# Mutational analysis of a minibinder against UPF0235 protein AB198_00365

The target was the UPF0235 protein AB198_00365 from the Patescibacteria group.

Target sequence: MRIVVKVKPSSKKEGVERLTQSTLDLGLSKEMDVYKVLVKEPPVDGKVNRAVVKALSEYFEVSPSLITLIKGETSKNKVFEILK

Starting binder sequence: SGLERRAAELEEEMSPIEIFQGQLWIIWQDLKARGEDPALARRIEARLRELEREFQAVERVWRRVMRALQ

The two are predicted to dock like this:
Amino acid sequence: MRIVVKVKPSSKKEGVERLTQSTLDLGLSKEMDVYKVLVKEPPVDGKVNRAVVKALSEYFEVSPSLITLIKGETSKNKVFEILK
Amino acid sequence: SGLERRAAELEEEMSPIEIFQGQLWIIWQDLKARGEDPALARRIEARLRELEREFQAVERVWRRVMRALQ
């Protein structure tokens, strides 16, 4: 499964928040979740990405090795693949 | 500063574009994997190209602001 993640780095708290958003373009009326991930790490790419993988691993209860960043390496808006 | 505020405004403009690109990309990948609705897949591809142009237009201005802040 693939998900859109919005990262908030340098946060005072850690967590994952599921946000439901509608996609209304191209005649698509879909609710598609965006996951807001708060991490304490600064926006140094390697640290943030590792922290996000750990947070998603805990939230979805899957091994970090099954979570792959596939888009948005240097962006706060990322796409992850989660193999279950 | 005024430049810092401008940079933040541009980032707020870019973020929704990137999120929507990600959402459409996921839908497009799913349609391709199932071999379904090629007309919709082509429309999504065109929309993704439009969104990329919009993003890059804002990003170019943002890069100028960031250079000025250095």

All structures and binding effects described here were computed and would need confirmation by experiment.

Step 1. Q23F and I26F were introduced into binder helix 1, where Q23 had rested on target M32 and I26 on target R2, I3 and V79. The pair was predicted to destabilize the complex greatly. No reliable binding mode emerged, possibly because the rings were too bulky, and the starting sequence remained the working design.

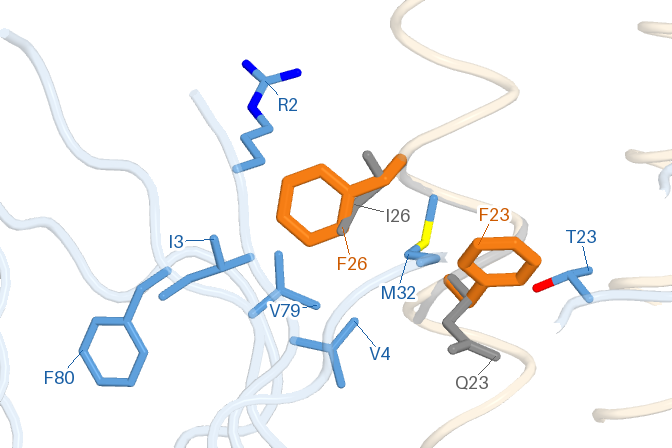
Q23F and I26F overlaid on the earlier pose near target R2, M32 and V79, with old side chains gray, new ones orange and target residues blue. Only one of the repeated predictions is pictured each time, with dashes for its possible hydrogen bonds; the discussion ignores those that don't recur across predictions.

Step 2. I19F and R43F replaced side chains lying against target N77 and L26, respectively. In the model, this mutant looked like a large step backward. It could not be docked with confidence, so neither mutation could be singled out, and both were dropped.

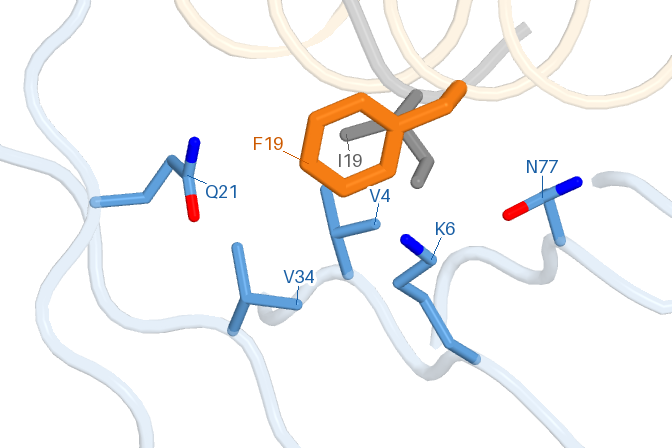
I19F beside target V4, K6 and N77.

Step 3. Q23M changed a neighbor of target M32, and W25Q removed a ring covering target I70 and V79. With both, the binder was expected to bind about as before. M23 touched target Q21, M32 and V34, while Q25 hydrogen-bonded to target K71. Contacts around target D25 and L26 also shifted, and gains may have offset losses. Neither mutation was kept.

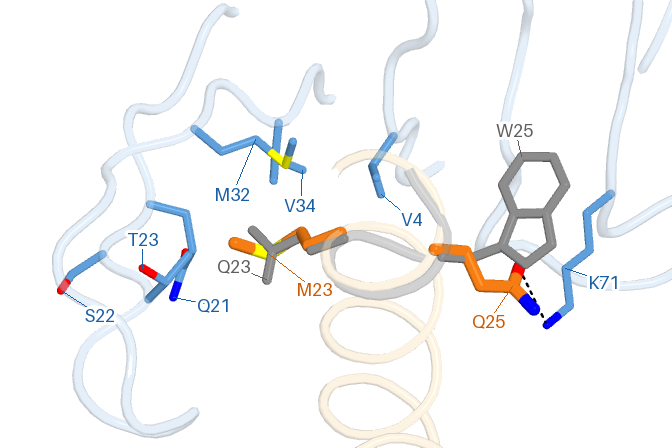
Q23M and W25Q with target Q21, M32, V34 and K71.

Step 4. I26F was tested alone, at the position facing target R2, I3 and V79. The computed outcome was a much less stable complex, and the mutation was discarded. No dependable pose was found, suggesting that these strands accommodated isoleucine but not a larger ring. This mutation could have sufficed to explain step 1.

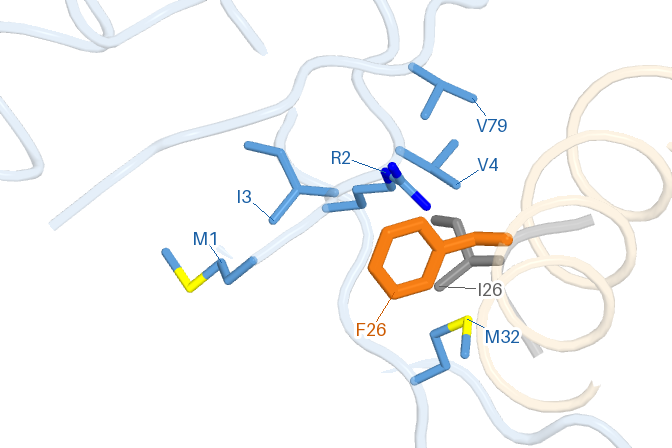
I26F overlaid on the earlier pose near target R2, I3 and V79.

Step 5. G22N added a side chain where glycine had grazed target V4 and V79, while W25G removed the ring on target I70 and V79. The modelled mutant looked like an improvement and became the working design. N22 lay against target V4 and V79 and hydrogen-bonded to target K71, whereas G25 made no lasting contact. Filling the space at position 22 probably outweighed the loss of tryptophan.

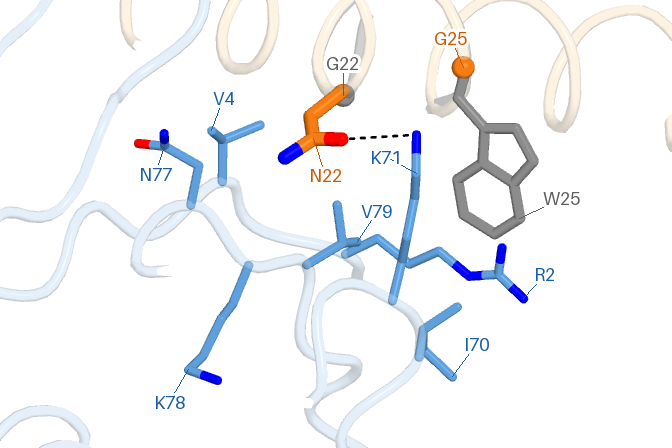
G22N and W25G with target V4, I70, K71 and V79.

Step 6. R43K, in helix 2, replaced an arginine that now hydrogen-bonded to the backbone of target L26. Predicted binding was essentially unchanged. K43 only brushed that loop residue, implying that the hydrogen bond had contributed little. R43 was retained.

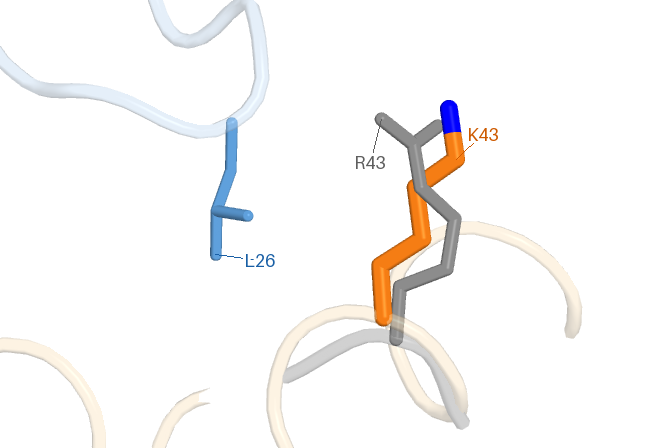
R43K beside target L26.

Step 7. N22D placed a negative charge at the position contacting target V4, V79 and K71. It was predicted to destabilize the complex severely and was not kept. No convincing pose emerged, perhaps because shielding a carboxylate from water beside the valines was costly.

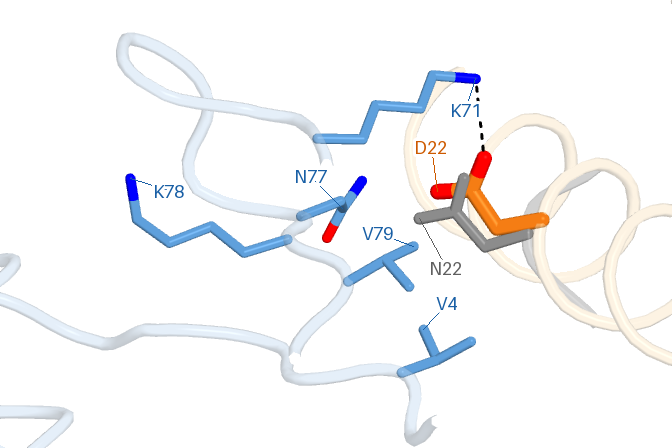
N22D near target V4, K71 and V79.

Step 8. G25W restored tryptophan where glycine had lacked a persistent target contact. The mutant appeared improved in the calculations and was carried forward. W25 lay across target I70 and K71, probably burying nonpolar surface, and N22 gained a hydrogen bond to the backbone of target N77. The working design now differed from the start only by G22N, isolating that mutation's benefit.

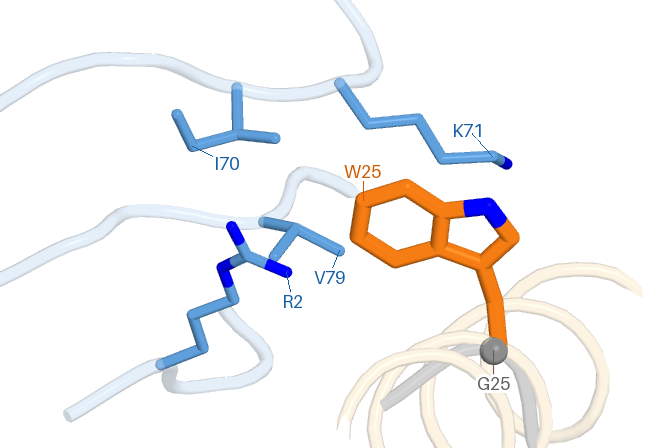
G25W with target I70, K71 and V79.

Step 9. S15H and E18D altered a polar cluster in which S15 had hydrogen-bonded to target N77, and E18 to target S75 and N77. With these mutations, the binder was expected to bind far less avidly. H15 scarcely reached target N77, and D18 kept its bond there but lost the one to target S75. The cluster seemed sensitive to side-chain size and reach, and both mutations were dropped.

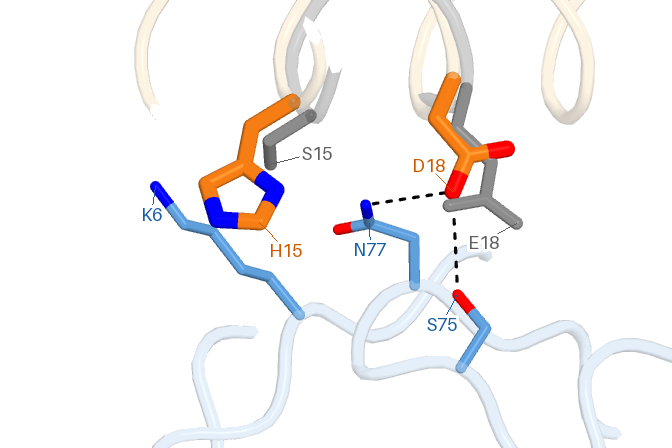
S15H and E18D near target K6, S75 and N77.

Step 10. N22D was combined with R47N. N22 had contacted target V4, K71, N77 and V79, while R47 had formed a salt bridge with target D25 and leaned on target L26. The predicted outcome was strong destabilization, and the pair was rejected. D22 formed a salt bridge with target K71, but N47 touched only target L26, and binder F20 also left target D25. Together with step 7, this suggested that the nearby lysine could not compensate for burying aspartate.

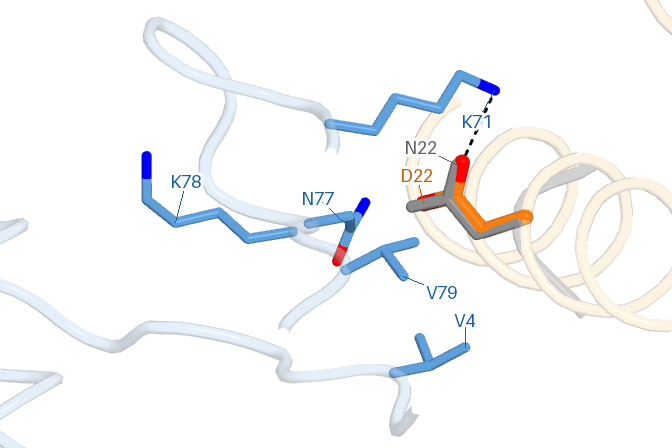
N22D with target V4, K71, N77 and V79.

Step 11. F20E replaced a ring resting on target loop residues L24 and D25. Computationally, the mutant looked neither better nor worse, and it was not adopted. E20 still touched target L24. Binder R47 lost its salt bridge to target D25, a loss perhaps balanced by a new hydrogen bond from binder Q23 to the backbone of target M32.

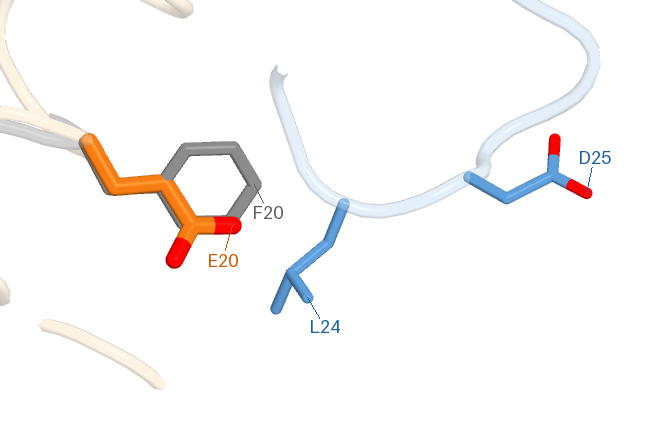
F20E beside target L24 and D25.

Step 12. F20H changed the same ring on target L24 and D25, while N22F replaced the asparagine touching target V4 and V79 and hydrogen-bonded to target K71 and N77. The binder was predicted to bind more avidly and became the working design. H20 contacted target D25, and F22 spread over target V4, K71, N77, K78 and V79. Binder I19 and R47 added packing against target V4 and D25, respectively. Broader coverage of the strands plausibly outweighed the lost hydrogen bonds, although neither mutation was tested alone.

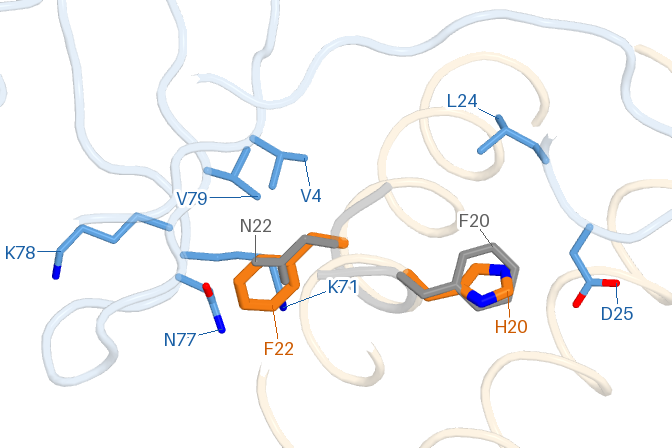
F20H and N22F with target V4, D25, K71, N77 and V79.

Step 13. R43K was revisited, with the arginine now only skimming target L26. The computed stability of the complex was about the same. K43 settled against that leucine and binder Q23 gained a hydrogen bond to target T23, but these contacts brought no evident benefit. R43 stayed.

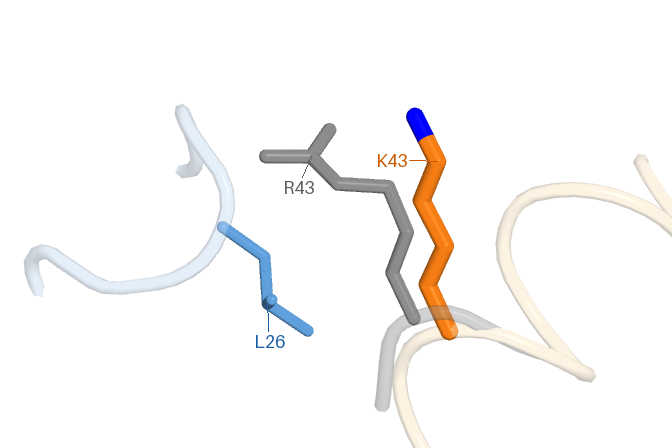
R43K near target L26.

Step 14. E18T shortened the residue bonded to target S75 and N77, and L24W enlarged one in marginal contact with target L28. The modelled mutant looked like a step backward and was set aside. W24 hydrogen-bonded to target D25 and lay against target D25, L26 and M32. T18 still touched target N77 but made neither of the glutamate's hydrogen bonds, which may have cost more than the tryptophan supplied.

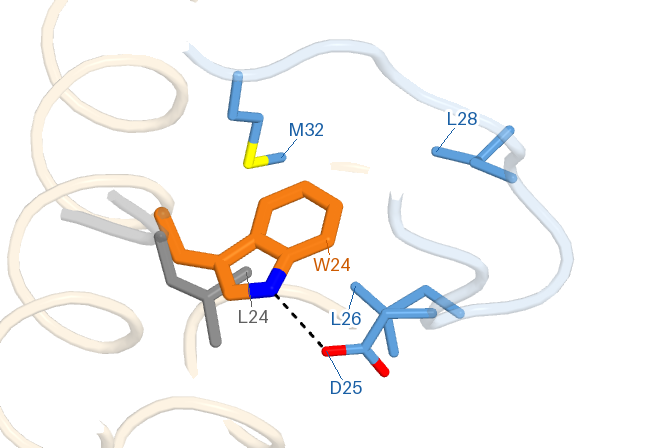
L24W with target D25, L26, L28 and M32.

Step 15. E18Y alone replaced the glutamate linking target S75 and N77. Far weaker binding was predicted, and E18 was retained. The mutant had no well-defined pose, and tyrosine presumably could not reproduce the carboxylate's hydrogen-bond geometry.

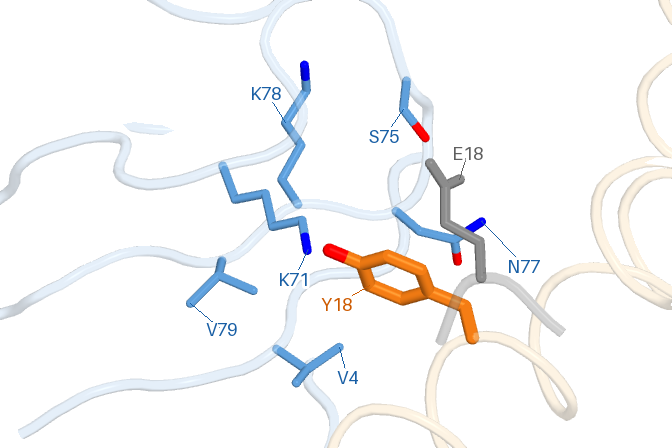
E18Y near target K71, S75 and N77.

Step 16. H20E changed a neighbor of target D25, and F22G removed the ring spanning target V4, K71 and N77 to V79. The pair greatly destabilized the modelled complex and was discarded. Both new residues made only glancing contacts, and binder R47 lost its hold on target D25, although binder W25 and I26 gained contacts with target V79 and I3, respectively. Because E20 had been tolerated in step 11, loss of the ring was the likelier cause.

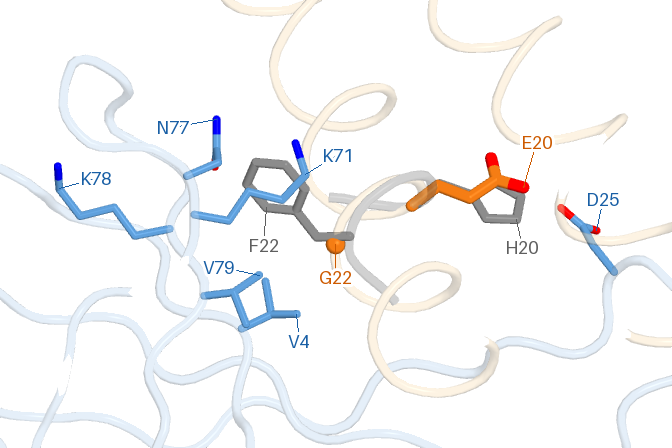
H20E and F22G with target V4, D25, K71 and V79.

Step 17. S15T and E18L changed both hydrogen-bond partners of target N77, of which E18 had also engaged target S75. By prediction, the mutant looked like a major setback, and it was not kept. It could not be placed reliably on the target. Leucine's inability to form side-chain hydrogen bonds was a plausible cause, though S15T may have contributed.

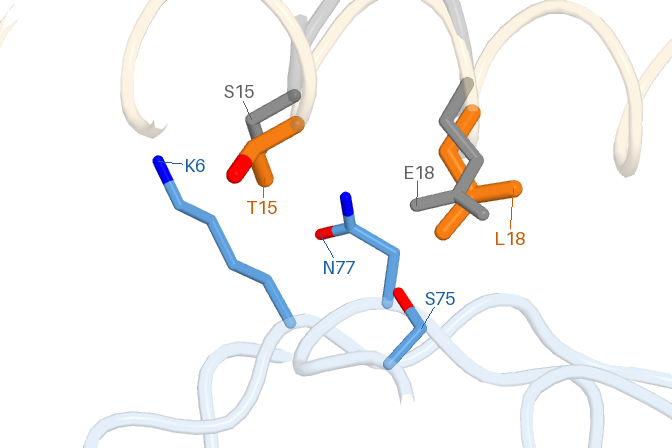
S15T and E18L overlaid on the earlier pose near target K6, S75 and N77.

The best design overall came from step 12 and differed from the start by F20H and G22F. It was predicted to bind far better than the starting design, through a confidently modelled interface.

Final binder sequence: SGLERRAAELEEEMSPIEIHQFQLWIIWQDLKARGEDPALARRIEARLRELEREFQAVERVWRRVMRALQ

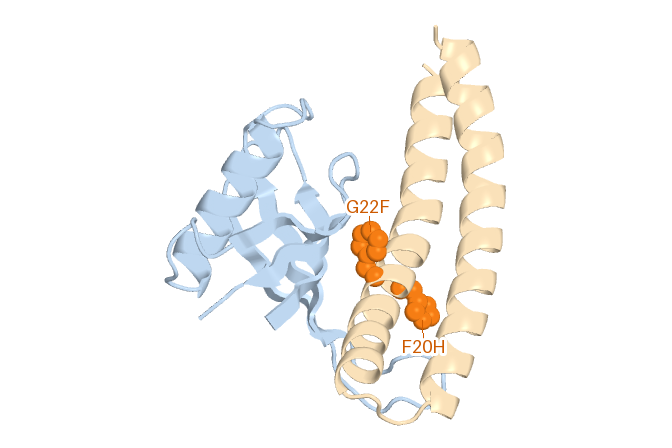
The final complex, with the target pale blue, the binder pale orange and the side chains changed by F20H and G22F as orange spheres.

The predictions favored a binder whose first helix covered the target strands with nonpolar side chains. These were phenylalanine at position 22 over target V4 and V79, tryptophan at 25 against target I70 and K71, and isoleucines at 19 and 26. Beside them, they favored S15 and E18 hydrogen-bonding to target N77, with the glutamate long enough to reach target S75 as well. Every variant that replaced E18 fared worse.

Binder Q23 and I27 covered target M32, while helix 2 met the target loop, with L40 and I44 on its leucines and R47 paired with target D25. The separate contributions of these residues were not established. Binder position 20 accepted aromatic or polar residues, and position 43 accepted arginine or lysine. The predictions argued against glycine or aspartate at position 22, phenylalanine at 26, and disruption of the polar contacts at 15 and 18.